# Substitutions in an antibody Fv modelled against a *Nocardia* pentapeptide repeat protein

## Starting design

The starting design was an antibody Fv modelled on loops of a pentapeptide repeat protein from *Nocardia tenerifensis*. All structures and outcomes were computational predictions, with nothing measured in the laboratory.

Target sequence: MDGTDLTSANLAGANLCHASLIGALLTGSNLAAADFTGADLSDADLTDAVIAGAHWGEIKYSVNTKWPSGFRPPVSR

Starting Fv: VH: EVQLVESGGGLVQPGGSLRLSCAASGFTFSKYGMSWVRQAPGKGLEWVASIDPYDGSTDYADSVKGRFTISADTSKNTAYLQMNSLRAEDTAVYYCARVEKGLQVFGLWGQGTLVTVSS VL: DIQMTQSPSSLSASVGDRVTITCRASQDIEAYLAWYQQKPGKAPKLLIYSADELLSGVPSRFSGSGSGTDFTLTISSLQPEDFATYYCQQTEETPWTFGQGTKVEIK

Predicted complex (target, then binder):
Amino acid sequence: MDGTDLTSANLAGANLCHASLIGALLTGSNLAAADFTGADLSDADLTDAVIAGAHWGEIKYSVNTKWPSGFRPPVSR
Amino acid sequence: EVQLVESGGGLVQPGGSLRLSCAASGFTFSKYGMSWVRQAPGKGLEWVASIDPYDGSTDYADSVKGRFTISADTSKNTAYLQMNSLRAEDTAVYYCARVEKGLQVFGLWGQGTLVTVSS
Amino acid sequence: DIQMTQSPSSLSASVGDRVTITCRASQDIEAYLAWYQQKPGKAPKLLIYSADELLSGVPSRFSGSGSGTDFTLTISSLQPEDFATYYCQQTEETPWTFGQGTKVEIK
Repeated sequence: MDGTDLTSANLAGANLCHASLIGALLTGSNLAAADFTGADLSDADLTDAVIAGAHWGEIKYSVNTKWPSGFRPPVSR
Repeated sequence: EVQLVESGGGLVQPGGSLRLSCAASGFTFSKYGMSWVRQAPGKGLEWVASIDPYDGSTDYADSVKGRFTISADTSKNTAYLQMNSLRAEDTAVYYCARVEKGLQVFGLWGQGTLVTVSS
Repeated sequence: DIQMTQSPSSLSASVGDRVTITCRASQDIEAYLAWYQQKPGKAPKLLIYSADELLSGVPSRFSGSGSGTDFTLTISSLQPEDFATYYCQQTEETPWTFGQGTKVEIK
């Protein structure tokens, strides 16, 4: 799903585990309760997305990944 | 080209005021945070203030609270730092920096503008 | 507030040397740490985020490590263009705080 335009899409509860979302446009989308476990969000744009209850285990992202205001992506080791 | 350009620095007397501007180009302003970080001559870096242009939220270092006000005009892609009641210890090069939201790192910096507070 | 303490304050090294700079946080910051390089007369630039993630375009001789309170920036083979002052920054919470800096000089 790299580079896919999902702007304002309703993805509530979606299973996105291990998805390749590199450069995906998720601006303003509904991601509530979506599962991103193991997903690659490098360069993705989640600006203004609704993320309450979403799962972020073992995600990959880059400095260019854009996050909603107030969200702090996990750092893992 | 992606850049930040500061302006408005200069010499001011203690108790005086200055307004700094940071003009942004080459990126969508509302998708990032903006910060001012200063560096006194020969010293390290000190964060001063941040704003999220999307929701208008701000934060300040204790050393400047009540004296400095950060603001942003998204229609002009410009951040501002209004500095009031200036003191000698405010003398520094003032950098504006683009904040990579979430990570809260300063991914892009301007060239800096010098503020000197002296009689 | 989280204080960041860098060590050493300065060092001198030869081209080709392995250089190690440490940064200690006054409390657990997980891996919310960045490293910056600043050359004289220039603005800082970001090298590393999340303690060990190298920014695209930064030479691979730079690396970061650590979590919790103790962090390290390593330059595996020092080059003449690497003389600069290096700063760590915690990204855990406001106020955003920097280490005092480490000046790296070429012998």

Numbering is sequential along each chain, and binder residues are marked VH or VL. VH CDR1 and CDR2 reached target D45, D48, K66 and S69, while CDR3 touched Y61, V63 and S69. VL contacted target S62, V63, R72, P73 and V75. Each round was compared with the parent, the best design up to that point.

## Round 1: VH Y32D and E100R

VH Y32 had packed against target K66, and VH E100 against V63. The variant's predicted affinity sank far below the parent's. No reliable pose emerged. Aspartate may have been too short to replace the ring along the lysine, or arginine may have been unwelcome near that positive charge.

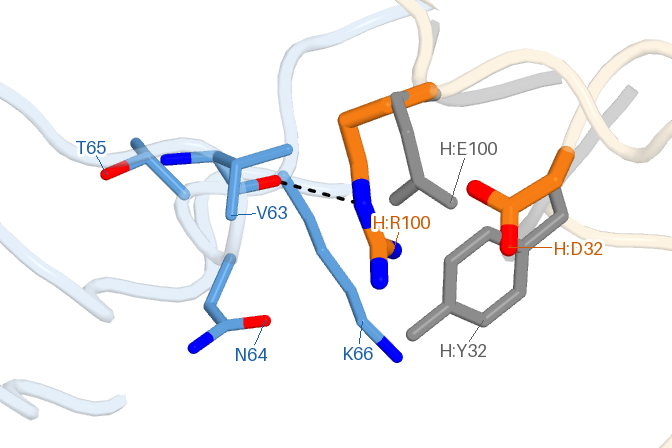
VH Y32D and E100R near target V63 and K66, with old side chains gray, new ones orange and target residues blue. These views use one predicted model apiece and draw its polar contacts as dashes; the discussion ignores those that don't recur across predictions.

## Round 2: VH K31G and Y54F

VH K31 had formed a salt bridge with target D45 and rested on K66, while VH Y54 had packed against and hydrogen-bonded to D48. The variant performed far worse than the parent in the prediction. It could not be placed with confidence. The substitutions removed a charge and a hydroxyl that had each served a target aspartate, and either loss could have mattered.

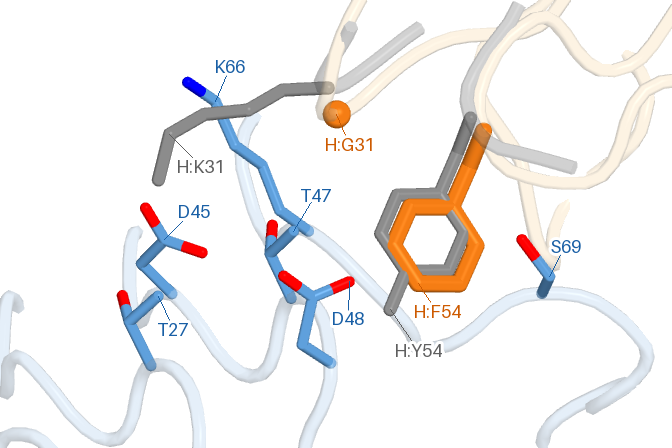
VH K31G and Y54F near target D45, D48 and K66.

## Round 3: VH G102N with VL Y32F and Y49W

VH G102 had grazed target W67 and F71 through P73. VL Y32 had packed on target R72 and V75 and hydrogen-bonded to the P73 backbone; VL Y49 had packed on S62 and V63 and bonded to the V63 backbone. The model suggested that these substitutions severely hindered recognition. The pose was unresolved. Two tyrosine hydroxyls were lost and bulk was added, leaving several possible causes.

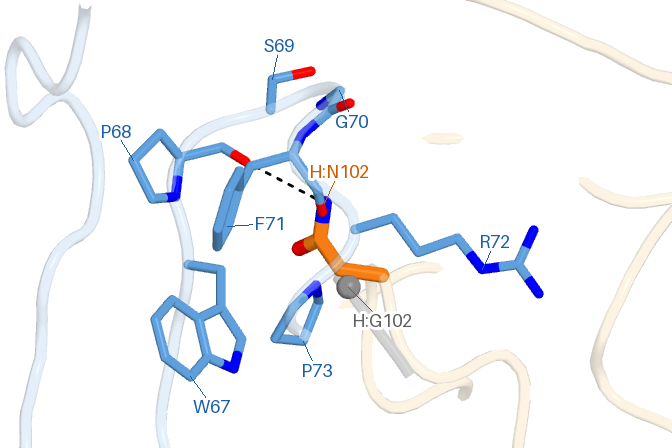
VH G102N beside target W67, F71, R72 and P73.

## Round 4: VH Y54S and K101S with VL A31G

VH Y54 had contacted target D48, VH K101 had hydrogen-bonded to S69, and VL A31 had packed on V75. Predicted recognition improved over the parent, and all three substitutions were carried forward.

VH S101 now lay against target K66 and hydrogen-bonded to the W67 backbone. VH S54 had no persistent contact, VL G31 only brushed target V75, and VH K31 lost its packing on K66. A small, neutral residue at VH 101 may have suited the space beside the target lysine, although its contribution was not isolated.

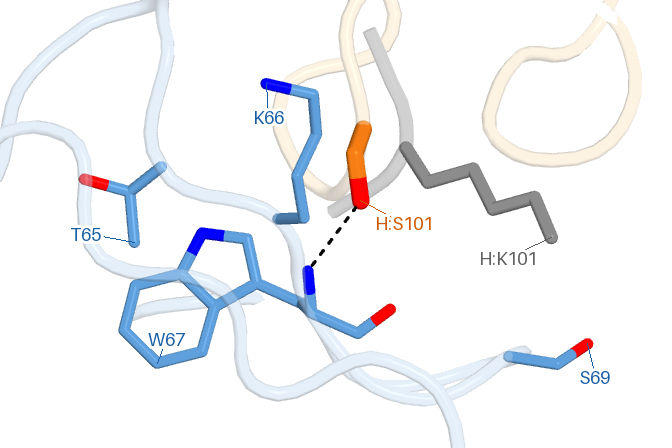
VH K101S near target K66, W67 and S69.

## Round 5: VH D52N and VL S50R

VH D52 had hydrogen-bonded to target S69, and VL S50 had packed on V75. Binding was predicted to strengthen, and this variant became the parent.

VH N52 kept the bond to target S69. VL R50 packed against target Y61, V75 and R77 and hydrogen-bonded to Y61 and the backbone of P74 and V75. VL D52 gained a salt bridge with target R77, while VH L103 lost its packing on V63. Arginine's reach and multiple donors plausibly outweighed its proximity to the like-charged R77, but the two substitutions were not separated here.

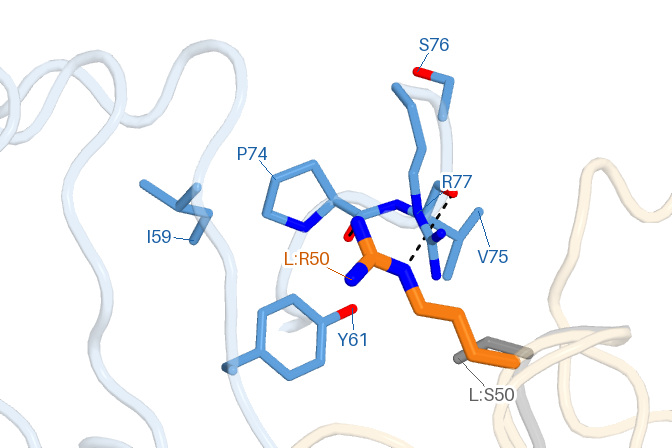
VL S50R among target Y61, P74, V75 and R77.

## Round 6: VH G102S

The backbone of VH G102 had hydrogen-bonded to target R72. The variant's computed affinity fell far below the parent's. No dependable pose was found. Because this substitution stood alone, it suggested that the site lacked room for even a small side chain, or required a backbone conformation favoring glycine.

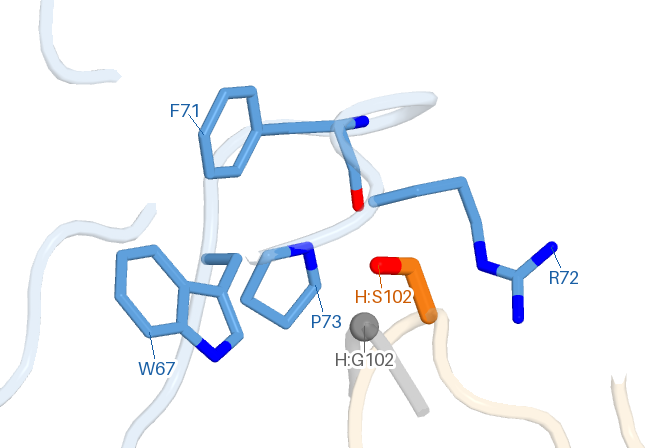
VH G102S overlaid on the parent's pose, near target W67, F71, R72 and P73.

## Round 7: VH K31Q and G102I

VH K31 had paired with target D45, and the VH G102 backbone with R72. Against the target, the modelled variant fared far worse than the parent. Its placement was uncertain. Isoleucine probably aggravated the problem seen with serine, obscuring any cost of losing the salt bridge.

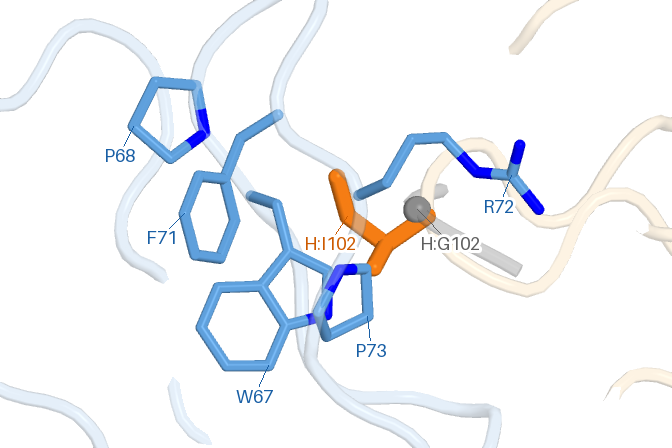
VH G102I overlaid on the parent's pose, near target W67, F71, R72 and P73.

## Round 8: VL R50Y

VL R50 had packed against target Y61, V75 and R77, with hydrogen bonds to Y61 and the P74 and V75 backbone. The model indicated that tyrosine greatly impaired recognition. It gave no trustworthy pose. A rigid ring with one hydroxyl probably could not reproduce arginine's bonds and may have crowded the site.

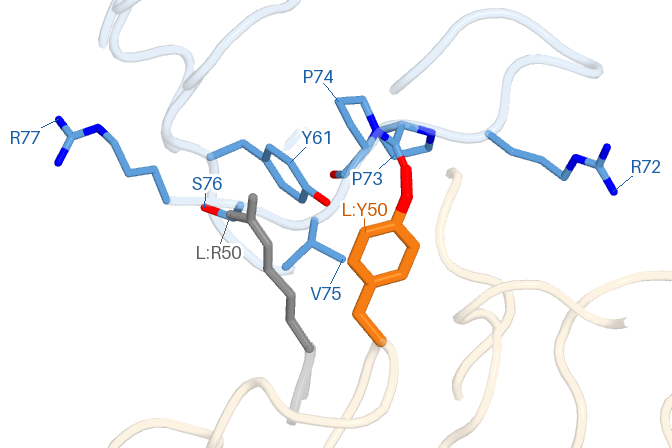
VL R50Y near target Y61, P74, V75 and R77.

## Round 9: VH P53I

VH P53, in CDR2, had made no lasting contact with the target. Predicted recognition was better than in the parent, and the substitution was retained. VH I53 made no lasting contact either, so contacts did not explain the gain. Replacing proline may have relaxed the loop.

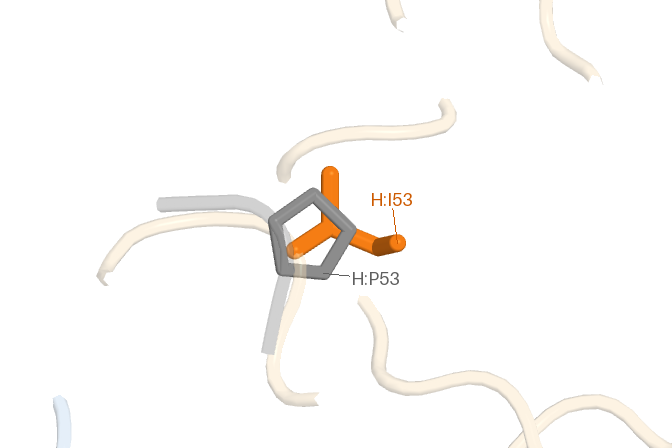
VH P53I, with no target residue close enough to be drawn.

## Round 10: VL R50S

In the new parent, VL R50 had kept its earlier contacts and also hydrogen-bonded to the target I59 backbone. Restoring serine was predicted to reduce binding. VL S50 only skimmed target Y61 and V75, although VH K31 and L103 regained packing on K66 and V63, respectively. Serine appeared to fit but was too short to maintain the network, supporting a role for arginine in round 5.

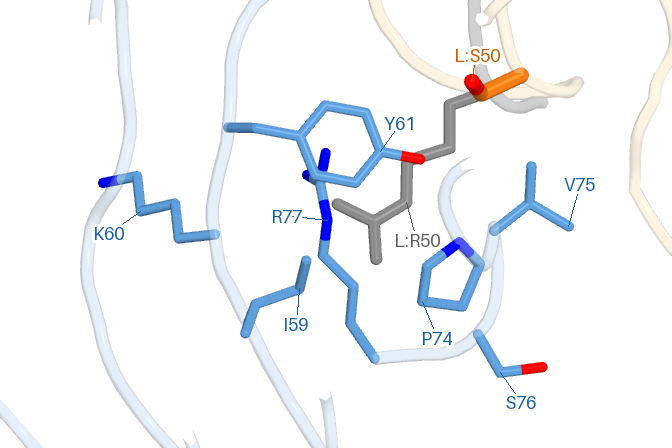
VL R50S near target I59, Y61, P74, V75 and R77.

## Round 11: VL G31A and R50S

VL G31 had brushed target V75, while VL R50 had held its network around Y61 and V75. The variant's expected affinity dropped below the parent's. VL A31 packed on target V75 and VH L103 returned to V63, but VL S50 again made only marginal contact. The added nonpolar packing apparently did not make up for arginine.

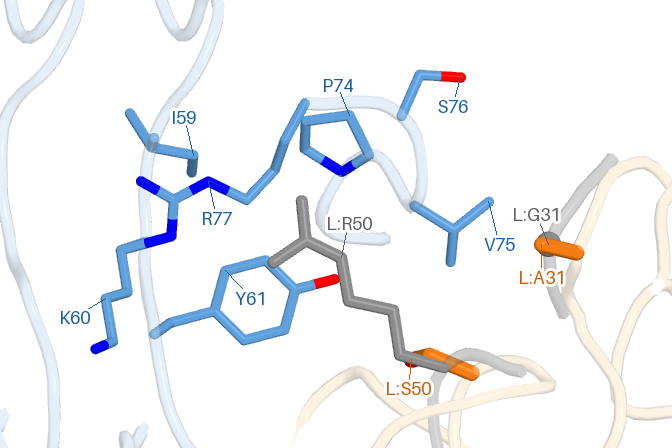
VL G31A and R50S near target Y61, P74, V75 and R77.

## Round 12: VH Y32D, D55N and S101V

VH Y32 had packed against and hydrogen-bonded to target K66, and VH D55 had grazed S69. VH S101 had touched target K66 and bonded to the W67 backbone. The variant performed far worse than the parent in the model. Its pose remained undetermined. Losing both the ring and the hydroxyl-bearing serine around target K66 was a plausible cause, although no substitution was isolated.

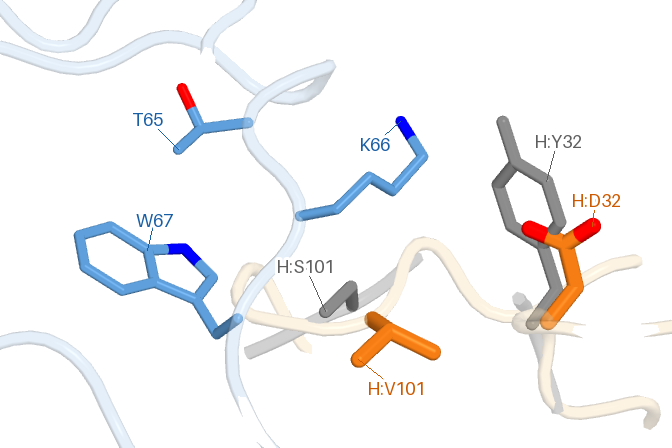
VH Y32D and S101V overlaid on the parent's pose, near target T65, K66 and W67.

## Round 13: VH S101T and L103I with VL G31R

VH S101 had contacted target K66 and W67, VH L103 had packed on Y61 and P73, and VL G31 had skimmed V75. The model suggested a large loss of recognition. No convincing pose was obtained. Threonine and isoleucine branch next to the backbone and may have crowded CDR3, but the VL arginine could also have been responsible.

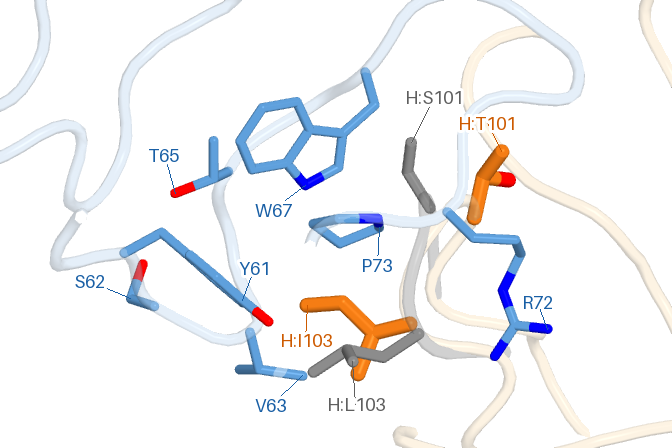
VH S101T and L103I overlaid on the parent's pose, near target Y61, W67 and P73.

## Round 14: VH G102A and VL G31P

VH G102 had bonded to target R72 through its backbone, and VL G31 had lain at the edge of V75. Predicted recognition was much poorer than in the parent. The complex was not reliably placed. This fitted a need for glycine at VH 102, though proline may also have distorted VL CDR1.

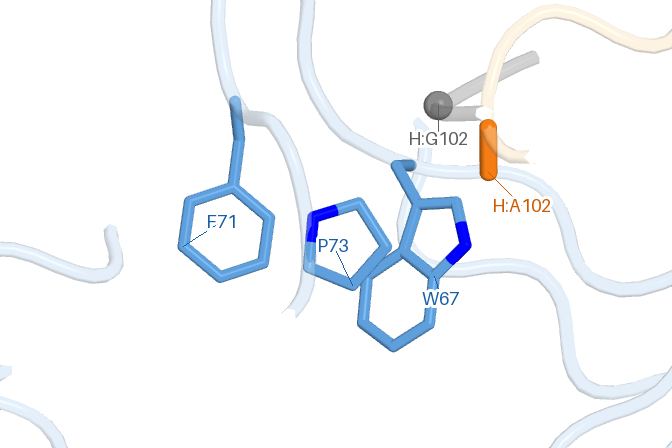
VH G102A beside target W67, F71 and P73.

## Round 15: VH E100Q and Q104R with VL G31Y

VH E100 had packed on target V63, while VH Q104 and VL G31 had lightly touched R72 and V75, respectively. The prediction was for far weaker binding.

The Fv adopted a different pose. VH Q100 contacted target G3 and the D2 backbone, VL Y31 hydrogen-bonded to D43 and N64, and VH R104 had no stable partner. Added bulk or positive charge near target V75 and R72 may have disfavored the original arrangement.

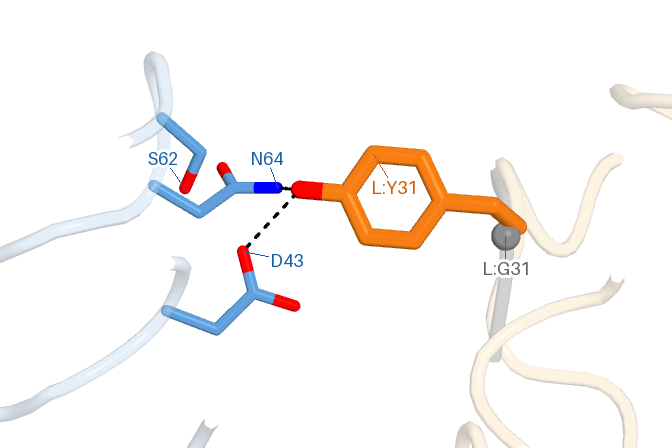
VL G31Y near target D43, S62 and N64, with the parent overlaid on the variant's pose.

## Round 16: VH L103P with VL G31E and R50S

VH L103 had packed on target Y61 and P73, VL G31 had grazed V75, and VL R50 had bonded to Y61 and the nearby backbone. The variant's predicted affinity lay far below the parent's. No pose was well supported. The decline exceeded that of VL R50S alone, implicating the CDR3 proline, the glutamate beside a nonpolar residue, or both.

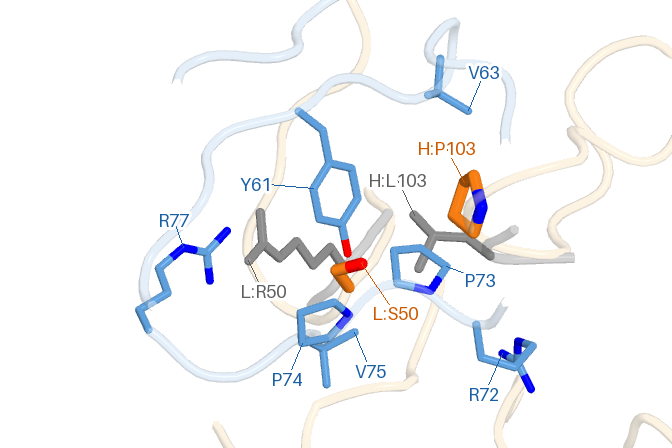
VH L103P and VL R50S overlaid on the parent's pose, near target Y61, P73 and V75.

## Best design and target preferences

The round 9 variant was the best overall, with a confidently modelled interface and far better predicted binding than the start. It carried VH D52N, P53I, Y54S and K101S, with VL A31G and S50R.

Final Fv: VH: EVQLVESGGGLVQPGGSLRLSCAASGFTFSKYGMSWVRQAPGKGLEWVASINISDGSTDYADSVKGRFTISADTSKNTAYLQMNSLRAEDTAVYYCARVESGLQVFGLWGQGTLVTVSS VL: DIQMTQSPSSLSASVGDRVTITCRASQDIEGYLAWYQQKPGKAPKLLIYRADELLSGVPSRFSGSGSGTDFTLTISSLQPEDFATYYCQQTEETPWTFGQGTKVEIK

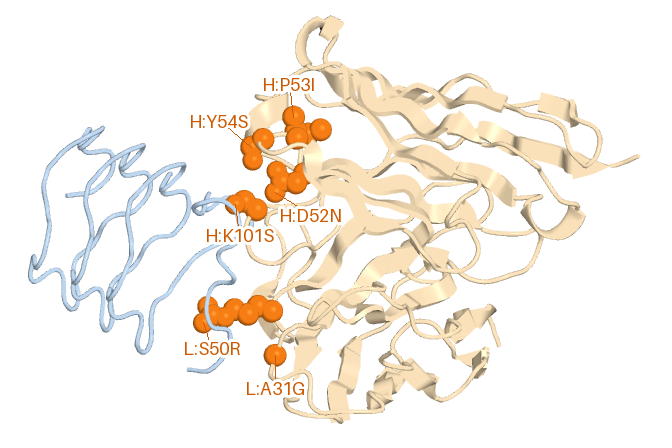
The final complex, with the target pale blue, the binder pale orange and side chains differing from the start as orange spheres.

The predictions most clearly favored glycine at VH 102, bonding to target R72, and arginine at VL 50, reaching Y61 and the backbone of I59, P74 and V75. Acidic VL D52 and E53 paired with the neighboring target R77. Isoleucine was preferred to proline at VH 53, for reasons outside the direct contacts.

Less directly, the predictions favored keeping a small hydroxyl side chain at VH 101 for target K66 and W67, leucine at VH 103 for Y61 and P73, and lysine at VH 31 for D45. Tyrosines supplied both packing and hydrogen bonds: VH Y32 at target K66, VL Y32 around P73, and VL Y49 at V63. The models argued against a side chain at VH 102 and against tyrosine or serine at VL 50. Branching at VH 101 or 103, and anything larger than alanine at VL 31, also warranted caution, although these were tested only in combination.